A phenylalanine on one of the target's helices anchors this site, which combines nonpolar side chains with polar and charged ones. The target is a head-tail connector protein from Lactobacillaceae, and the binder is a 63-residue minibinder that meets it with helices 1 and 2.

Target sequence: MVKLEDLKLSLRLDEDWDDGLLQNYIDTAQNYIMSAVNSGASLEEFNKYKQFDFATSLLAQYWYINRSMDTSNGVPDSVLSMIQQLRGHITNETVS

Starting binder: SLERDERLAQIQKNLFRKYGGEMTREDAQMAKQAGLQFLREQGVSEDVVQEAARMMQEMIDAN

Folding the sequences together gives this model.
């Protein structure tokens, strides 16, 4: 699971000014990736894979960095690549 | 700018250091490529991308 504190450290954020916004980007990124990979799988299953945390962090970072530009609506190809990797791990066969 | 490029590259290296060590080597290589692709998508210069690539590869090889 991507924790707010860990993403803040990676982004070198020292203050709490953006905590609510950053947490919203994390939550939204998690939901987006889960739906794109396997909408029937639980968060617990996704949290077994560090690829999920890495992909979530990439997408949340992308939206956070571009938050003031009005145009950060897409999902980068890099995140799409991680979604494909996760589809290889979290298939309908691995979801009970 | 170079400062922006280096900041973005450092973020990717930090994220890769945090999550890549618990992946298989094959999965870590794919995650490395995704992180480098992200930097290129953000317009980071290839010199900075290649430096990040060397450091991420060292992290993989150290596991």
């Amino acid at each position: 699971m991507v924790k707010l504190e860990d993403l803040k450290l990676s982004l070198r954020l020292d203050e709490d000014w953006d905590d609510g916004l950053l947490q919203n980007y994390i939550d939204t990124a998690q939901n987006y990736i889960m739906s794109a990979v396997n909408s029937g799988a639980s968060l617990e299953e996704f949290n077994k894979y560090k690829q999920f945390d890495f992909a979530t962090s990439l997408l949340a970072q992308y939206w956070y960095i571009n938050r003031s530009m009005d145009t950060s609506n897409g999902v980068p190809d890099s995140v799409l690549s991680m979604i494909q990797q996760l589809r290889g791990h979290i298939t309908n066969e691995t979801v009970s | 700018s170079l400062e922006r490029d280096e900041r973005l590259a450092q973020i990717q290296k930090n994220l890769f250091r945090k999550y890549g060590g618990e992946m298989t080597r094959e999965d870590a290589q794919m995650a490395k490529q995704a992180g480098l692709q992200f930097l290129r998508e953000q317009g980071v210069s290839e010199d900075v991308v290649q430096e990040a690539a060397r450091m991420m590869q060292e992290m993989i090889d150290a596991n």

Every structure and every verdict on binding here comes from prediction, not measurement. Each variant is made from the working design, the best so far, and compared with it. Target residues are marked as such, and all others belong to the binder.

## E41P

E41, in helix 2, lies against target D77 and S78, hydrogen bonding to their backbone and to the serine side chain. Proline here is predicted to destabilize the complex greatly. P41 keeps no lasting contact, and the likely cost is both the lost bonds and a distorted helix.

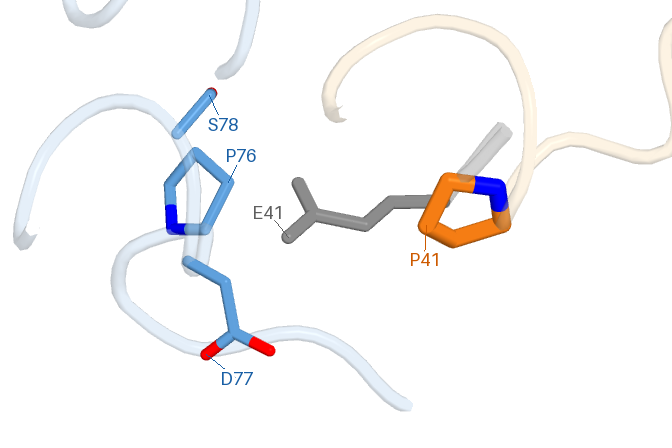
E41P beside target P76, D77 and S78, with the old side chain in gray, the new one in orange and target residues in blue. Only one of the repeated predictions is pictured each time, with dashes for its possible hydrogen bonds; the text goes by what most predictions agree on, which may be fewer bonds.

## F38Y

The ring of F38, also in helix 2, rests against target L58, Q61, Y62 and P76. Tyrosine scores level with it and is not adopted. Y38 keeps all of these neighbors except target P76, suggesting room for a hydroxyl on the ring.

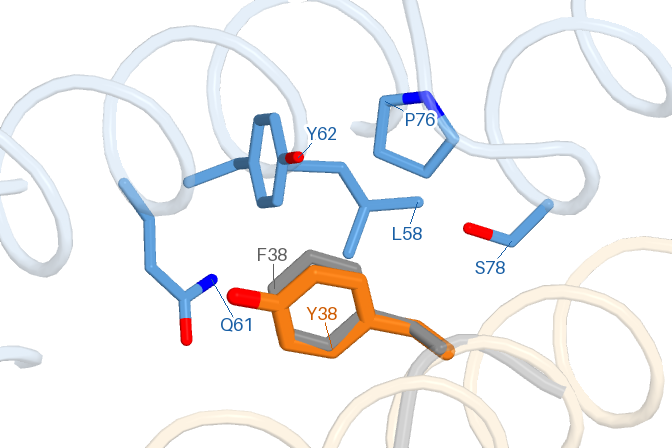
F38Y among target L58, Q61, Y62, P76 and S78.

## Q10D+Y19E+D27Q

In helix 1, Q10 grazes target R12 and Y19 lies across target K50, D53 and F54. In helix 2, D27 hydrogen bonds to target Q51 and H89. The calculation strongly disfavors this variant and cannot place it reliably on the target. Replacing a ring with an acid beside target D53 is a plausible cause, but the changes are not separated.

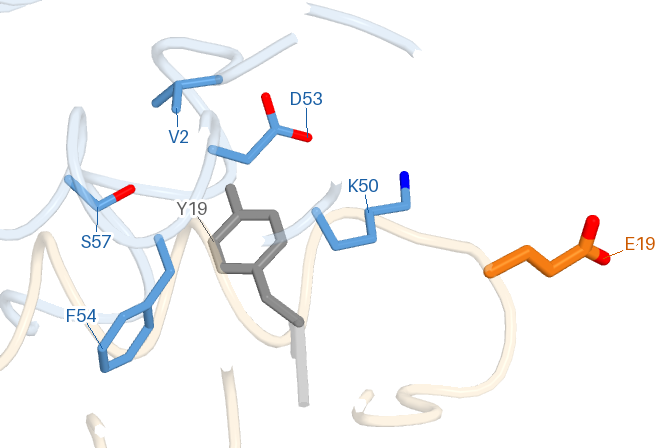
Y19E, overlaid on the working design's pose, with target V2, K50, D53, F54 and S57.

## K18H+E22A+M30Q

K18 and E22, in helix 1, form salt bridges with target D6 and K50 respectively, while M30 in helix 2 touches target Q85. The predicted effect is neutral, so the working design stays. H18 hydrogen bonds to target D6, and A22 and Q30 keep the old neighbors. The salt bridges appear dispensable, perhaps because water competes for these charges.

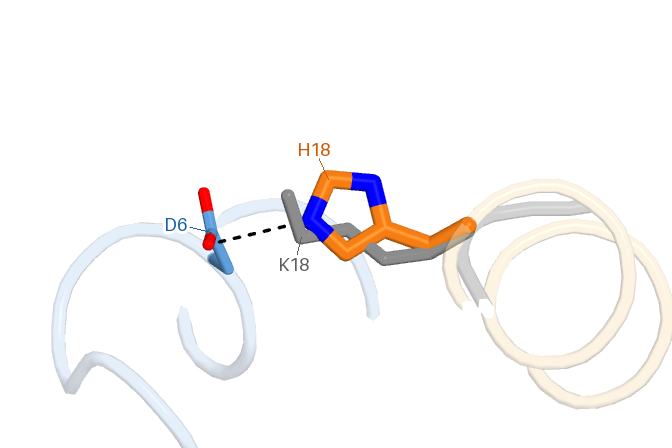
K18H next to target D6.

## I11N+Q12H+E41S

In helix 1, I11 contacts target S10, L11 and Q61, and Q12 hydrogen bonds to target Q61. E41 holds the backbone of target D77 and S78. This variant is much less likely to bind, by the model. N11 trades target L11 for a bond to target Q61, H12 meets target L58, and S41 has no stable partner. F16 also leaves target F54. Lost bonds at position 41 and poorer nonpolar contact may both contribute.

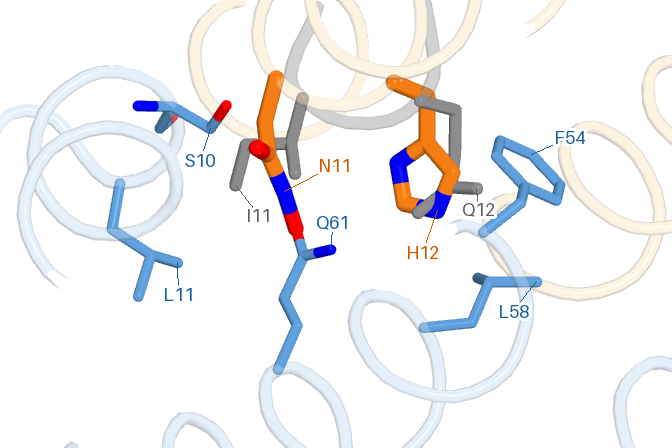
I11N+Q12H with target S10, L11, F54, L58 and Q61.

## Q42M

Q42, late in helix 2, leans on target Y62. Methionine is predicted to stabilize the complex, and Q42M enters the working design. M42 reaches target I65 as well as Y62. A flexible nonpolar chain probably suits this patch better than an amide, enough to outweigh some lost helix 1 contact with target D6 and S10.

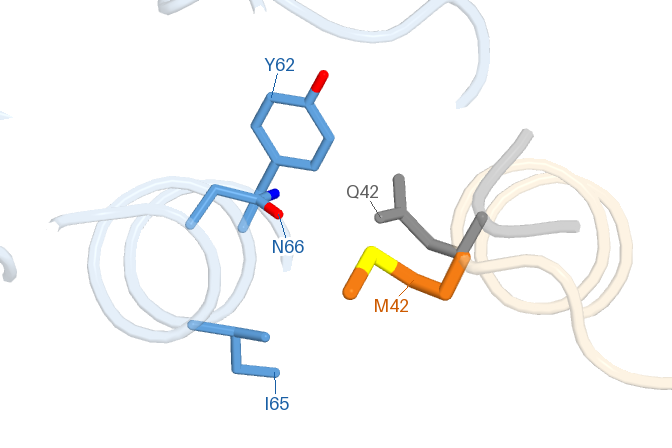
Q42M beside target Y62, I65 and N66.

## Q37L

Q37, in helix 2, touches target S78. Leucine makes no appreciable difference to the prediction and is left out. L37 adds contact with target D77, but such polar neighbors presumably offer a nonpolar side chain little.

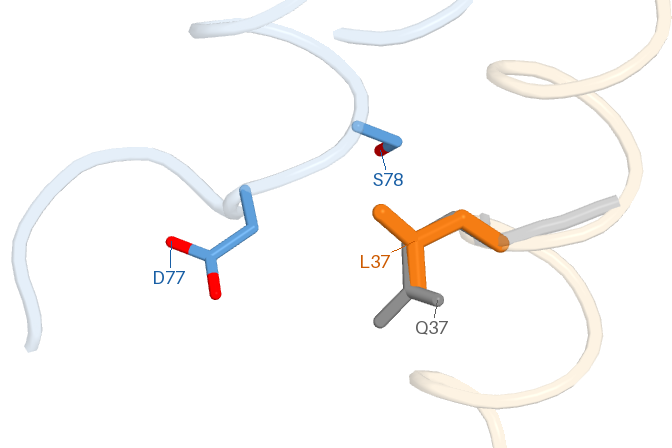
Q37L with target D77 and S78.

## R7Q

R7, early in helix 1, hydrogen bonds to the backbone of target L11 and lies against the similarly charged target R12. Glutamine scores about the same, and R7 stays. Q7 has no persistent contact, so relief from repulsion may offset the lost interactions.

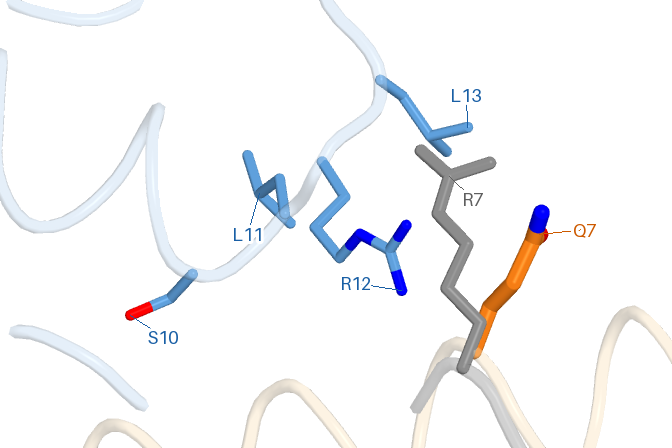
R7Q near target S10, L11, R12 and L13.

## M23D+F38Y+E41D

M23, in the loop between the helices, rests on target K50 and Q51. F38 contacts target L58 and Y62, and E41 bonds to target D77 and S78. The predicted effect is strongly negative. D23 disengages, while D41 keeps the backbone bonds but misses the side chain of target S78. Y38 retains its neighbors and was tolerated alone in the starting design, so suspicion falls on one or both aspartates.

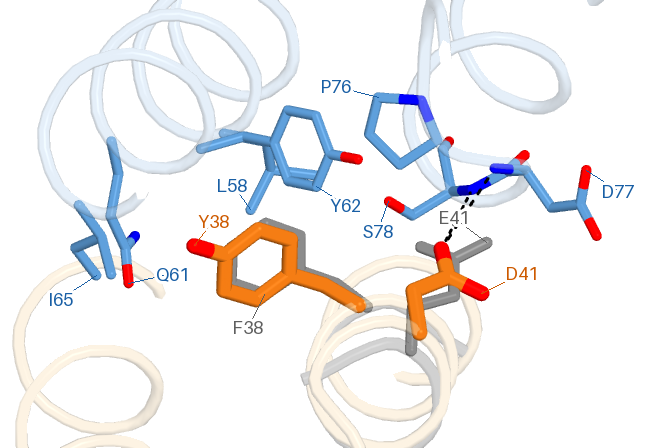
F38Y+E41D with target L58, Q61, Y62, I65, P76, D77 and S78.

## Y19R

Y19 covers target K50, D53 and F54. With arginine in its place, the variant scores far below the working design, and the model finds no dependable arrangement of the complex. This single change shows that the position matters, probably because a flexible, charged chain cannot replace a ring against target F54.

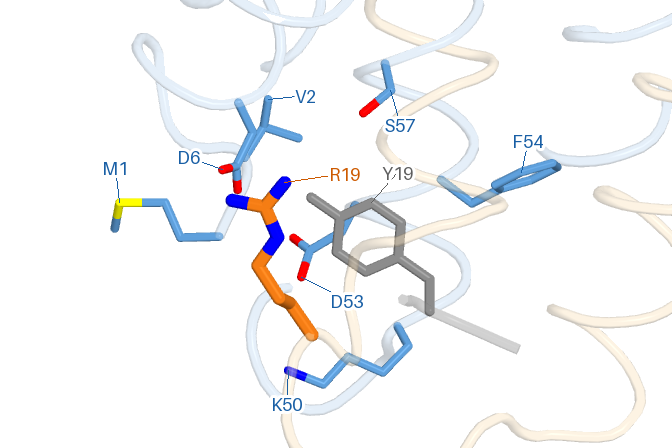
Y19R, overlaid on the working design's pose, with target residues including K50, D53, F54 and S57.

## M30G

M30 lies against target Q85. The calculation is indifferent to removing its side chain, and the working design is unchanged. G30 only brushes target M82 and Q85, which suggests that the methionine contributes little.

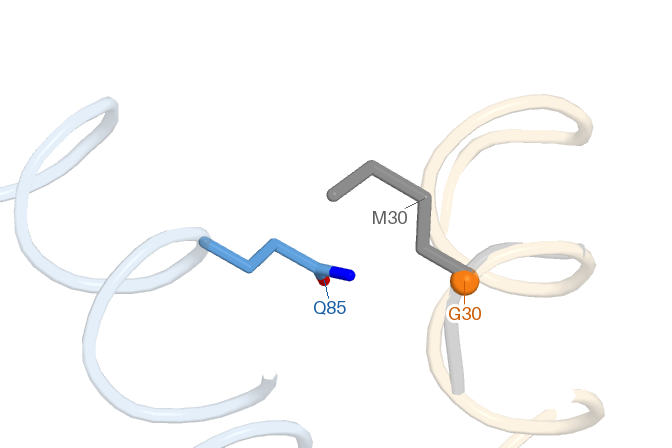
M30G beside target Q85.

## Q12I

Q12 hydrogen bonds to target Q61. Isoleucine makes the design more likely to bind, by the model, and is carried forward with Q42M. I12 itself only skims target L58, but L15 now rests on that leucine and Q37 reaches target D77. The benefit may be indirect, through better seating of helix 1.

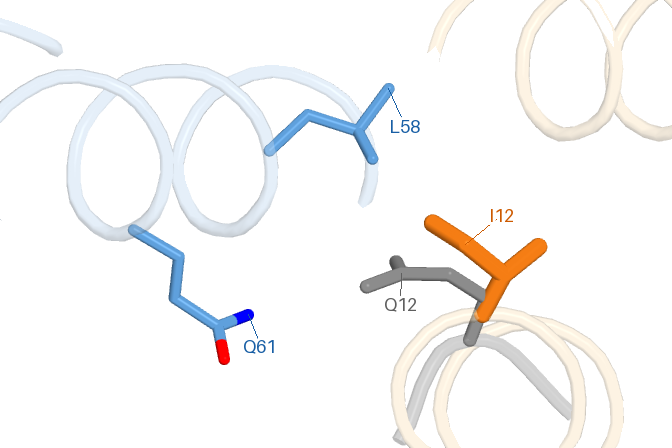
Q12I with target L58 and Q61.

## Q37E

Q37 now touches target D77 and S78. Glutamate leaves the prediction essentially where it was and is not kept. E37 holds the same contacts despite the like charge of target D77, so this position seems to care little about chemistry.

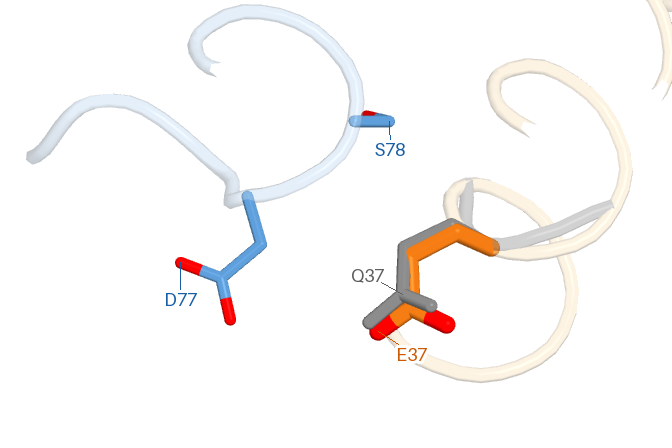
Q37E next to target D77 and S78.

## I11L+M23A+D27E

I11 is in only faint contact with target S10, L11 and Q61. M23 sits on target K50 and Q51, and D27 bonds to target Q51 and H89 while touching Q85. Together the changes are predicted to destabilize the complex severely. The binder's L11 settles against target S10 and L11, and E27 keeps the hydrogen bonds, but A23 hardly reaches target Q51. As in the variant containing M23D, Y19 loses target K50 and A31 loses target M82. This hints that M23 supports its surroundings, though no variant isolates it.

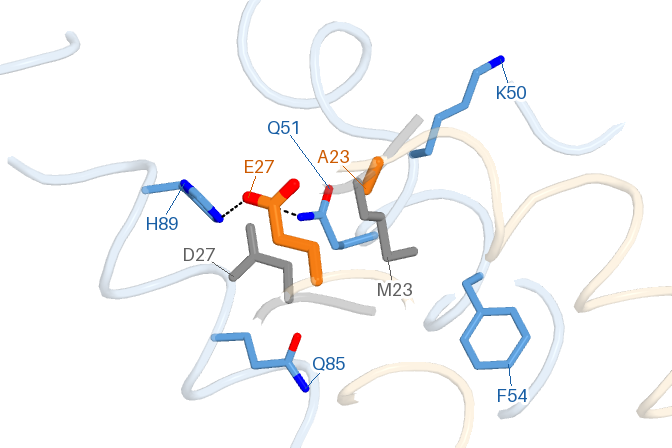
M23A+D27E with target K50, Q51, F54, Q85 and H89.

## G20P

G20, near the end of helix 1, makes no regular contact with the target. Proline is heavily disfavored by the calculation. P20 makes none either, yet L15 parts from target L58 and E22 loses its salt bridge to target K50. Proline lacks the backbone hydrogen that a helix needs, and probably distorts the segment carrying Y19.

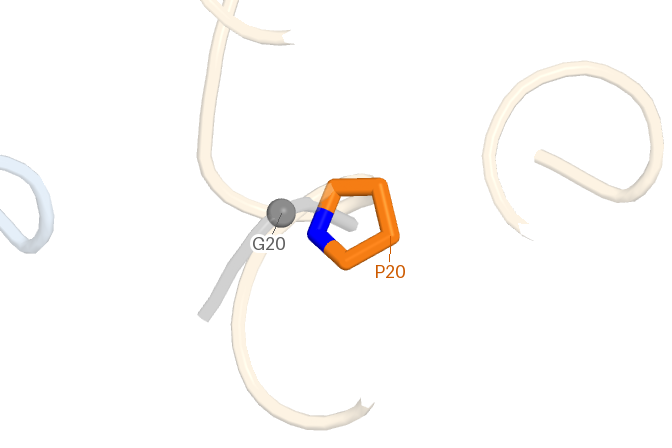
G20P, with no target residue near enough to be drawn.

## R7W+K13V+M30G

R7 sits against the positive target R12, K13 in helix 1 has no settled target partner, and M30 touches target Q85. The predicted effect is positive, and all three changes join the working design. W7 spreads over target L11, R12 and I65, V13 stays out of contact, and the backbone of G30 hydrogen bonds to target Q85. A broad ring replacing a repelled charge is an attractive explanation, since M30G alone was neutral earlier, but the gain belongs to the set.

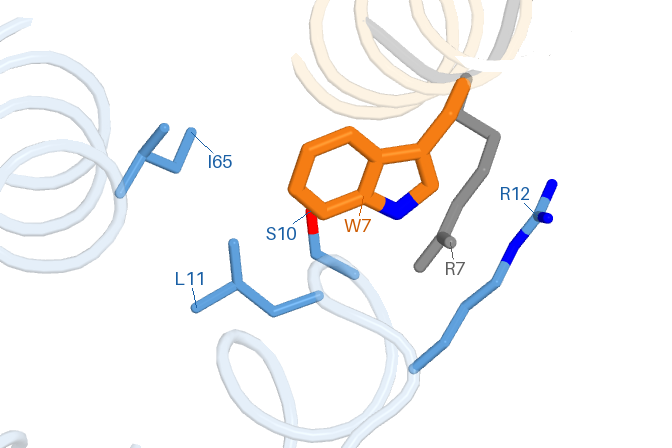
R7W among target S10, L11, R12 and I65.

## F38T

F38 presses on target L58 and Y62. Threonine scores below the working design. T38 keeps target L58 and hydrogen bonds to target S78, but no longer reaches target Y62. Given that tyrosine was tolerated, the position appears to prefer a large aromatic side chain.

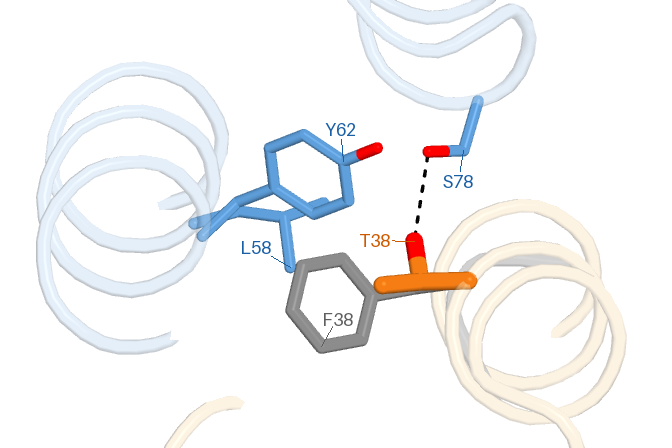
F38T with target L58, Y62 and S78.

## L15H+A31V+E41R

L15, in helix 1, contacts target F54, S57 and L58. A31, in helix 2, fits against target F54 and M82, and E41 bonds to target D77 and S78. By the model, binding becomes far less likely. H15 exchanges target L58 for a bond to target Q61, V31 keeps its neighbors, and R41 touches only target P76. Losing the glutamate's bonds fits the earlier pattern, although added polarity and bulk near target F54 could also matter.

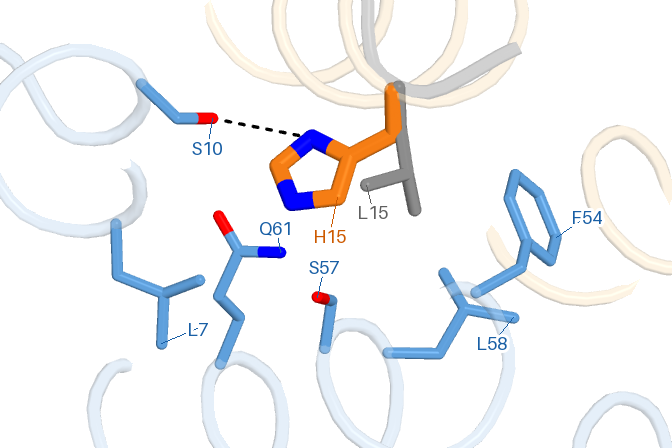
L15H among target L7, S10, F54, S57, L58 and Q61.

## M42W

M42 lies on target Y62 and I65. The calculation disfavors tryptophan, so methionine stays. W42 keeps these contacts and adds target N66, which leaves the result unexplained by contacts alone. The rigid ring may simply fit less well.

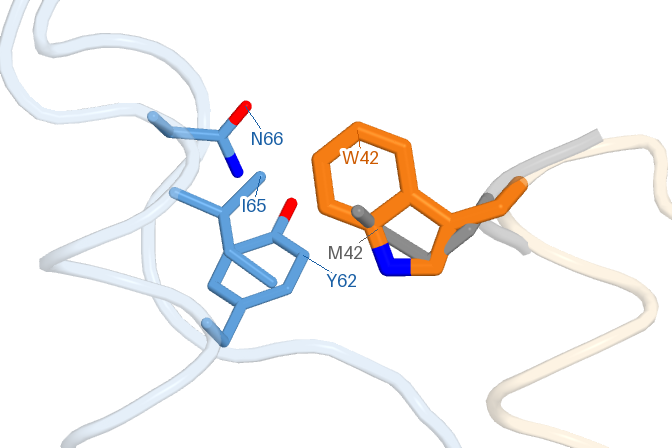
M42W beside target Y62, I65 and N66.

## The final design

The best design overall carries R7W+Q12I+K13V+M30G+Q42M. It scores far above the start, and its interface is predicted with confidence.

Final binder: SLERDEWLAQIIVNLFRKYGGEMTREDAQGAKQAGLQFLREMGVSEDVVQEAARMMQEMIDAN

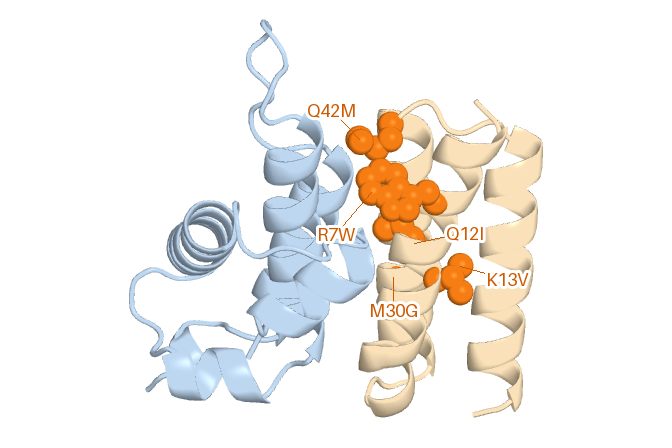
The whole final complex, with the target in pale blue, the binder in pale orange and side chains that differ from the start as orange spheres.

## What this target wants

The predictions favor nonpolar cover for target F54, supplied by L15, F16, Y19 and A31, with M23 nearby on target K50 and Q51. The evidence is most direct for tyrosine at 19, since positions 15, 23 and 31 change only in combinations and 16 is untested. The same caution applies to D27 and its bonds to target Q51 and H89.

Along helix 2, the model prefers an aromatic ring at 38 against target L58 and Y62, glutamate at 41 to hydrogen bond with target D77 and S78, and methionine at 42 on target Y62 and I65. In helix 1 it favors isoleucine at 12, and tryptophan at 7 in company with V13 and G30. Positions 18, 22, 30 and 37 tolerate the changes tried.

The predictions argue against proline at 20 or 41, a charge at 19, a small polar residue at 38 and tryptophan at 42. Every variant that shortens M23 or replaces E41 scores far lower, so both are best kept.